A phenylalanine on a helix of the bacterial endonuclease MutS2 lies at the centre of this binding site, with charged side chains and proline-containing loops around it. The binder is a helical miniprotein of 91 residues. All structures and changes in binding described here come from computation rather than measurement.

Target sequence: MEKGAPPPAAVAIAAPPAPARPAEEIEVRGLTVDEALPLVESYLDTAFRAGLERVRIVHGKGSGTLRRVVRETLSRHPLVKSYATAPPQQGGEGVTVVELAR

Starting binder sequence: SAEDARAEARGLMSPSAQYAIIDFLYDKYVEEAERMYEKFGGDREATARYLMREMKGPLREVIKQRPRFAEYLIFLLVYRAEKAAERRRRQ

Predicted starting complex, target first:
């Protein structure tokens, strides 16, 4: 009986509660590239672990530098299936919508 | 949740339980993935094979219901190990 419900399996299923579900978007407007990229990478990590399918990265329009660097990161990320500019009423060119692997 | 209830009614592992397992294994193996990536000389595939071997037991139930989800955890761990190595080289 104890072998049919081993502690590691019971701990993995019942033990540490899943962290609170993260927001479906992250805002990095106004940050430098060095500030924004670690946050975006950490967010994508958390979003995958929480099972999110689609998330939004709010980077703003500005000079386009942050948008470009964020998209370079997305194109290399193993869990990003695709990304696209948000619809105009949902932020347009200031927001990138990311579809994650599931 | 409604998704959890549906899975339980069908005798399947709930999505919440799947995510808890993934989150637990990520935390447990993130540092080991970094160590093994360095030990294997930056070989992404060798690191992935090592991690799959170590985690296949705990991932067995996830693999049965969502086999690609288990693979994606491995890919993420290797990716993070690679990024950690890049940061060390920039020092």
């Amino acid at each position: 009986m104890e072998k049919g419900a081993p502690p590691p399996a019971a701990v993995a299923i019942a033990a540490p509660p899943a962290p609170a579900r993260p927001a479906e978007e992250i805002e990095v407007r106004g940050l430098t590239v060095d500030e924004a990229l670690p946050l975006v990478e950490s967010y994508l990590d958390t979003a995958f672990r929480a099972g999110l399918e689609r998330v939004r990265i709010v980077h703003g329009k500005g000079s386009g530098t942050l948008r470009r660097v964020v998209r370079e990161t997305l194109s290399r990320h193993p869990l990003v299936k695709s990304y696209a500019t948000a619809p105009p009423q949902q932020g347009g060119e200031g927001v990138t919508v990311v579809e994650l692997a599931r | 949740s409604a998704e959890d209830a549906r899975a339980e009614a069908r005798g399947l592992m709930s999505p919440s339980a799947q995510y808890a397992i993934i989150d637990f294994l990520y935390d447990k193996y993130v540092e080991e993935a970094e160590r093994m990536y360095e030990k294997f000389g930056g070989d992404r595939e060798a690191t992935a094979r090592y991690l799959m071997r170590e985690m296949k037991g705990p991932l067995r139930e996830v693999i049965k219901q969502r086999p690609r989800f288990a693979e994606y955890l491995i890919f993420l761990l290797v990716y993070r190990a690679e990024k950690a190595a890049e940061r060390r080289r920039r020092q």

That phenylalanine is the target's Phe48, and the binder's fourth helix meets it with Phe69, Tyr72 and Leu76. The binder's second helix faces target Asp45, Arg49 and the nearby loops. Each variant is built on and compared with the baseline, the best design so far, which at first is the starting binder.

The first variant changes binder Leu73 to Arg and Phe75 to Tyr, and predicted binding is reduced. Both original residues sit on the fourth helix, where Leu73 only grazes target Phe48 and Phe75 only grazes target Pro78. The variant cannot be placed reliably on the target. A charge beside the Phe48 ring may be costly, but the effects of the two changes cannot be separated.

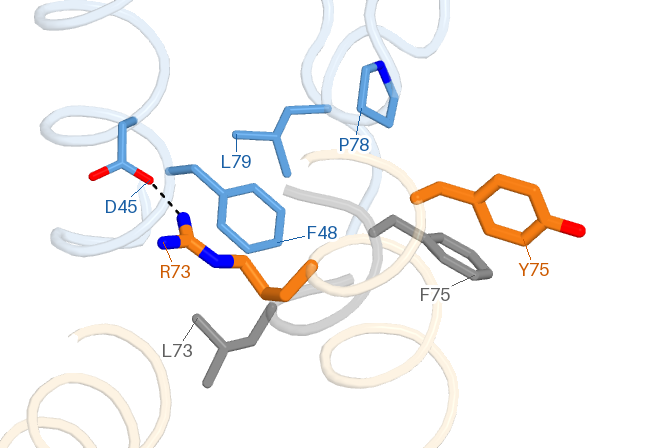
Binder Leu73 to Arg and Phe75 to Tyr, with old side chains in gray, new ones in orange, and target Asp45, Phe48, Pro78 and Leu79 in blue. In every panel, a dashed line is a polar contact in that particular model; some don't hold up in repeat predictions, and the text doesn't count them.

Changing binder Arg66 to His is predicted to be deleterious. This loop arginine lies near target Arg102, so replacing it might be expected to ease repulsion between like charges. The known contacts do not explain the result, and the histidine's position is uncertain. Arg66 stays.

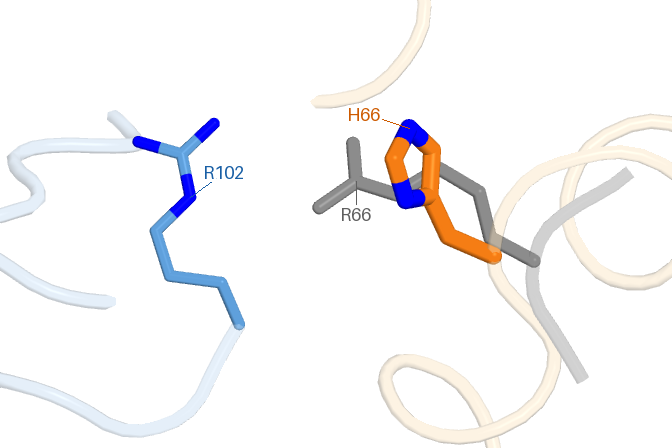
Binder Arg66 to His, beside target Arg102.

With binder Phe69 changed to Leu, predicted affinity increases greatly. Both side chains rest against target Phe48, but the surroundings differ. Binder Ile22 now reaches Phe48, Asp23 packs against target Arg49, and Arg66 hydrogen-bonds to the backbone of target Arg102, while binder Tyr19 loses its hydrogen bond to that arginine. The smaller leucine probably lets both helices settle more closely around the ring. This variant becomes the baseline.

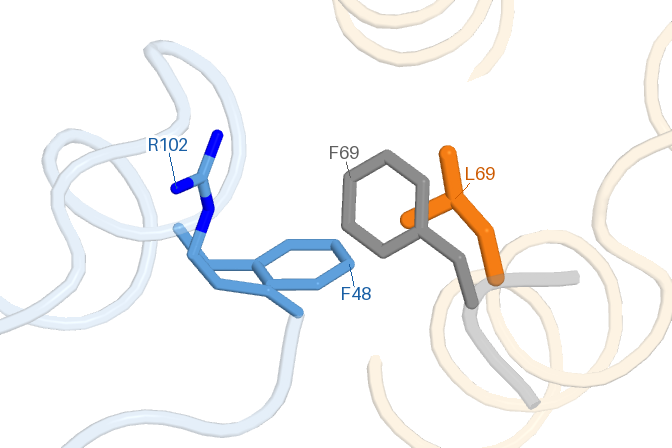
Binder Phe69 to Leu, with target Phe48 and Arg102.

A variant combining binder Tyr26 to Leu with Phe75 to Asp scores below the baseline. On the second helix, Leu26 still touches target Arg49 but has no hydroxyl to hydrogen-bond with target Asp45. Asp75 hardly reaches target Pro78, which Phe75 lies against in this baseline. The binder also shifts, losing contacts with target Pro16, Pro19 and Ala50 and bringing its own Arg80 near the like-charged Arg49. Either change could be responsible, and neither is kept.

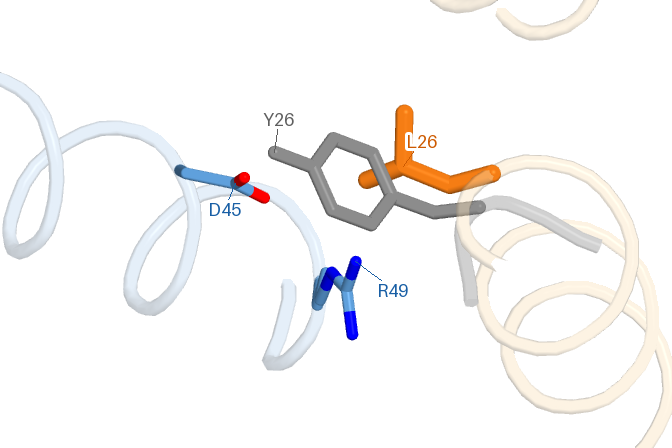
Binder Tyr26 to Leu, with target Asp45 and Arg49.

Changing binder Tyr19 to Ala and Phe24 to Met together is computed to be strongly unfavorable. In the baseline, these second-helix rings cover target Ala50 and Gly51 (Tyr19) and target Pro8 (Phe24). No dependable bound arrangement emerges for the variant. Lost aromatic packing is a plausible cause, though it cannot be assigned to one position.

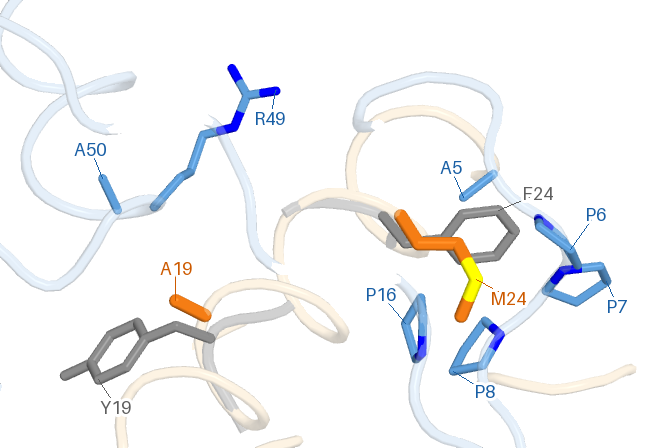
Binder Tyr19 to Ala and Phe24 to Met, overlaid on the baseline pose near target Pro8, Pro16, Arg49 and Ala50.

When binder Leu76 changes to His, predicted binding is sharply reduced. The leucine fits against target Asp45, Phe48 and Leu79. Histidine keeps Asp45 and Leu79 but loses Phe48, and the binder moves, giving up other contacts with target Pro16, Arg49 and Leu79. A flat, polar ring seems a poor substitute for an aliphatic side chain in this largely nonpolar spot.

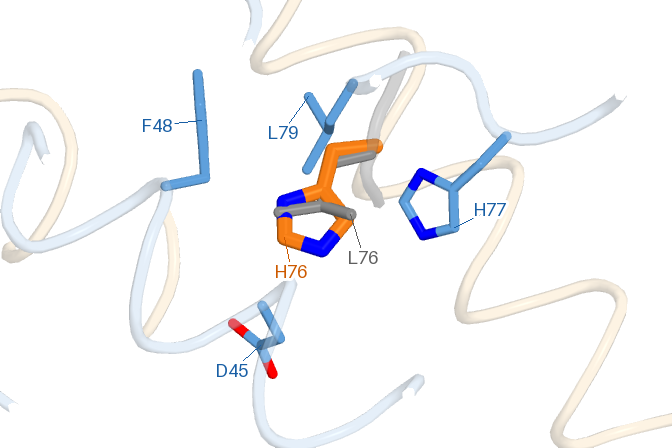
Binder Leu76 to His, among target Asp45, Phe48, His77 and Leu79.

Binder Tyr79 to Asn scores far below the baseline. One turn along from Leu76, the tyrosine lies against target Glu41, His77 and Pro78 and hydrogen-bonds to Glu41. Asparagine can also form hydrogen bonds but is probably too short to span this surface, and the variant has no well-defined placement.

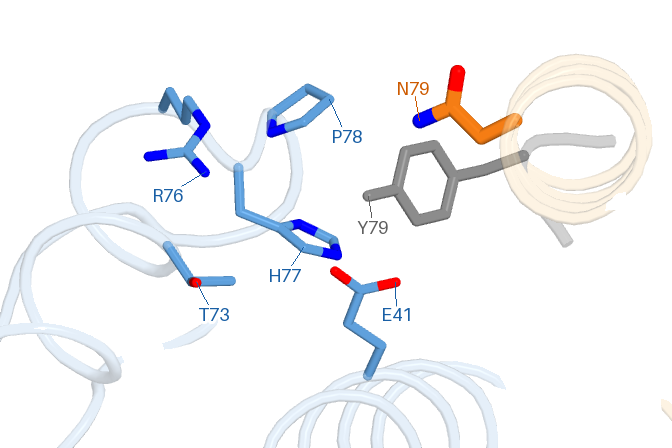
Binder Tyr79 to Asn, with target Glu41, His77 and Pro78.

At the same binder position, Tyr79 to Arg is predicted to be highly deleterious. Arginine is long and could in principle pair with target Glu41, but the modelled complex is too uncertain to show any such pairing. Reach and complementary charge apparently do not replace the tyrosine's fit against target His77 and Pro78.

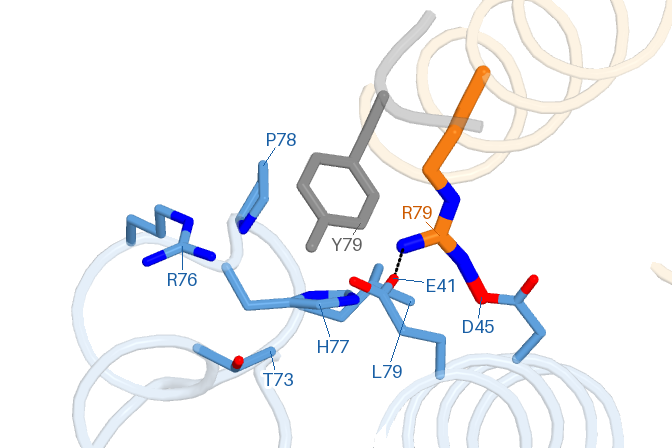
Binder Tyr79 to Arg, with target Glu41, Asp45, Arg76, His77 and Pro78.

Next, binder Phe24 to Glu is paired with Tyr79 to Trp, and predicted affinity decreases steeply. Glutamate puts a charge where a ring meets target Pro8. Tryptophan remains aromatic but is bulkier than tyrosine and lacks its hydroxyl for target Glu41. Both could contribute, and there is no trustworthy structure to help decide.

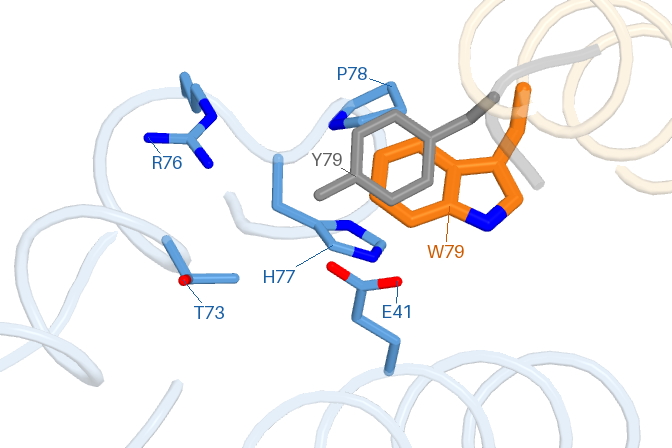
Binder Tyr79 to Trp, with target Glu41, His77 and Pro78.

The combination of binder Phe24 to Arg and Arg80 to Glu is computed to be very unfavorable. In the baseline, Arg80 on the fourth helix forms salt bridges with target Glu41 and Asp45, so a glutamate there would be expected to repel both. The ring against target Pro8 is also removed, which prevents blaming charge reversal alone. How this variant would sit on the target is unresolved.

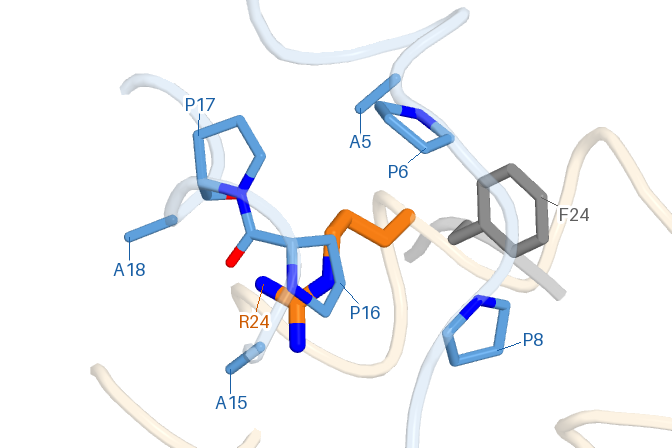
Binder Phe24 to Arg, overlaid on the baseline pose near target Pro6, Pro8, Pro16 and Pro17.

Changing binder Tyr19 to Arg greatly reduces predicted binding. Target Ala50 and Gly51 have little side-chain bulk, leaving a surface that a flat ring can lie against. A flexible, charged arginine probably covers it poorly and may be repelled by nearby target arginines, although no reliable complex is available to check this.

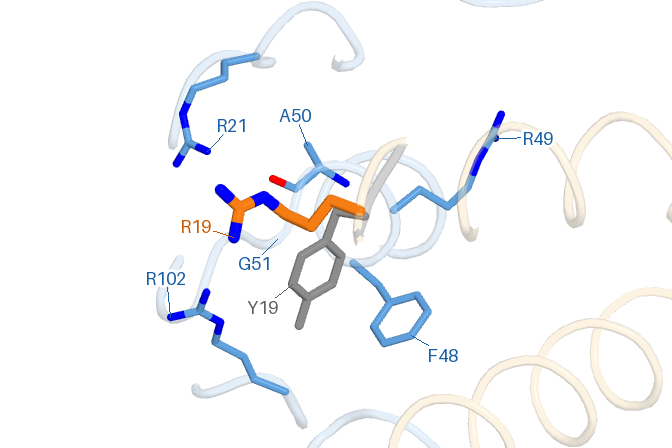
Binder Tyr19 to Arg, overlaid on the baseline pose with target Arg21, Arg49, Ala50, Gly51 and Arg102.

With binder Ile22 changed to Val, the design scores far below the baseline. Ile22 reaches from the second helix to target Phe48. Valine is similarly branched and only one carbon smaller, yet the variant finds no convincing placement, which suggests that the extra reach toward the ring matters.

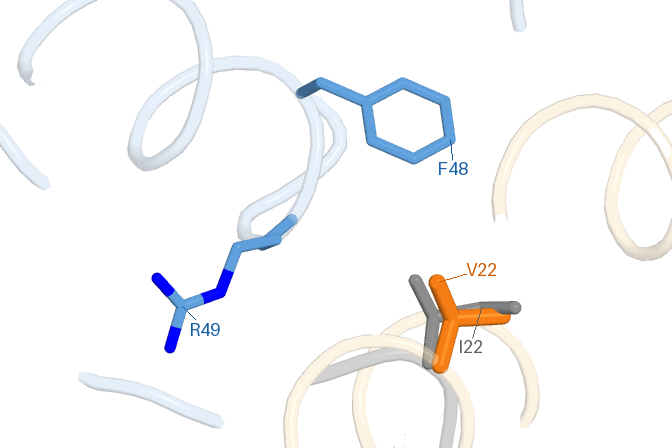
Binder Ile22 to Val, overlaid on the baseline pose with target Phe48 and Arg49.

Binder Phe24 to Leu, made alone, is predicted to be strongly deleterious. Leucine preserves hydrophobicity but removes the ring that meets target Pro8, and the binder's position becomes uncertain. Aromatic faces often stack well against proline, so a need for that ring would fit this result and those of the paired variants carrying Met, Glu or Arg here.

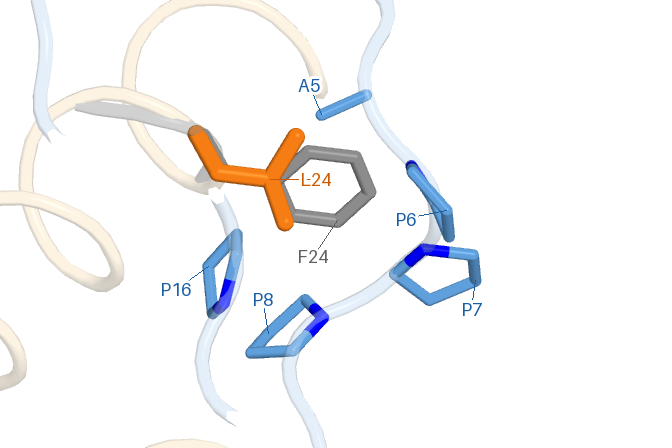
Binder Phe24 to Leu, overlaid on the baseline pose near target Pro6, Pro7, Pro8 and Pro16.

When binder Tyr72 changes to Asn, predicted binding is improved. The tyrosine touches target Phe48, Leu79, Ala101 and Arg102, whereas asparagine keeps only Phe48 and Leu79. Lost contacts do not by themselves explain a gain, though the large ring may crowd the end of the target chain. Asn72 joins Leu69 in the baseline.

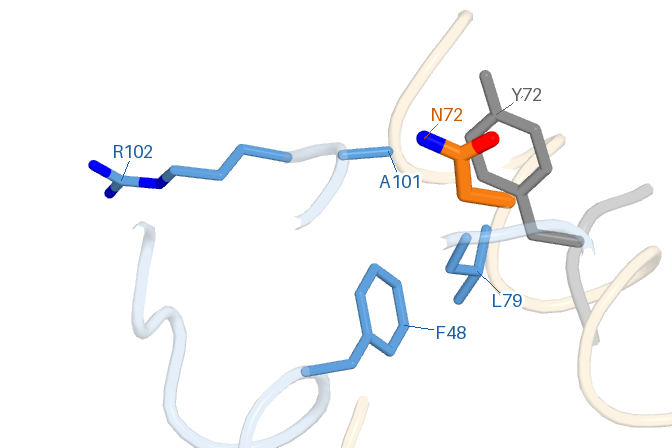
Binder Tyr72 to Asn, with target Phe48, Leu79, Ala101 and Arg102.

Changing binder Met55 to Ile is predicted to be about neutral. The position is on the third helix, and neither side chain makes lasting contact with the target. Binder Ile22 gains packing against target Arg49, and binder Arg80 against target Glu41, without a clear benefit. The baseline keeps Met55.

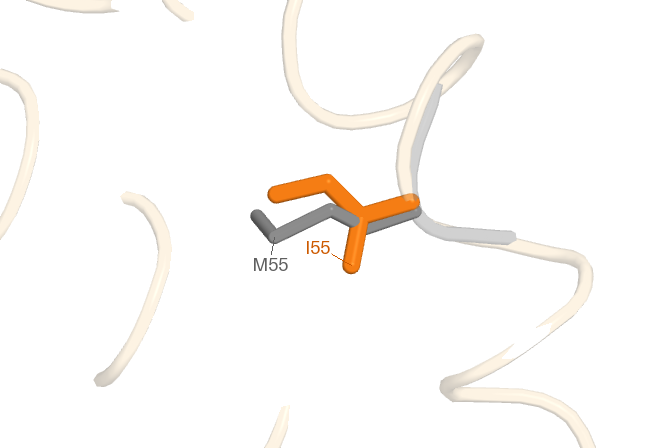
Binder Met55 to Ile, with the old binder overlaid on the new pose and no target residue near enough to draw.

A variant with binder Asp23 to Ser and Phe75 to Ala scores above the baseline. Ser23 retains the packing against target Pro19 and Arg49, and exchanges the salt bridge to Arg49 for hydrogen bonding that involves both side chain and backbone. Ala75 still touches target Pro78 as the binder shifts. Smaller side chains may allow a closer fit, but neither change can be credited alone. Both are carried forward.

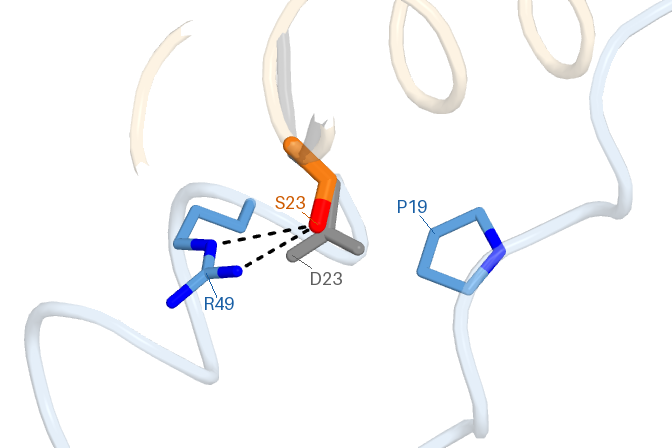
Binder Asp23 to Ser, with the old binder overlaid on the new pose beside target Pro19 and Arg49.

The best design overall carries Asp23 to Ser, Phe69 to Leu, Tyr72 to Asn and Phe75 to Ala. Its predicted binding is greatly improved over the start, and its interface is modelled with confidence.

Final binder sequence: SAEDARAEARGLMSPSAQYAIISFLYDKYVEEAERMYEKFGGDREATARYLMREMKGPLREVIKQRPRLAENLIALLVYRAEKAAERRRRQ

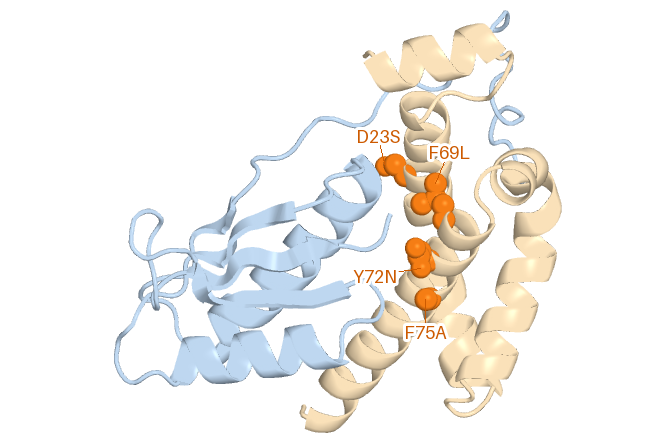
The whole final complex, with the target in pale blue, the binder in pale orange and side chains that differ from the start as orange spheres.

The predictions favor a binder that surrounds target Phe48 with well-fitted aliphatic side chains: Ile22, Leu69 and Leu76. Size has to be judged position by position. Leucine is preferred to phenylalanine at binder position 69 and asparagine to tyrosine at 72, yet valine at 22 appears too short. Around this centre, the predictions favor aromatic binder residues: Tyr19 over target Ala50 and Gly51, and Tyr79 across target Glu41, His77 and Pro78. Binder Phe24 also seems worth keeping, although its proline partner varies between models and it is not among the final design's contacts.

On the polar side, target Arg49 is met by binder Ser23 and a salt bridge from Asp27, with Ser23 supported only in combination with Ala75. Target Asp45 takes a hydrogen bond from binder Tyr26 and a salt bridge from Arg80, both of which are changed only in paired variants. The predictions argue against histidine at binder position 66 or 76, shortening Ile22, and replacing the rings at 19, 24 or 79, and more tentatively against placing an acid opposite target Glu41 and Asp45.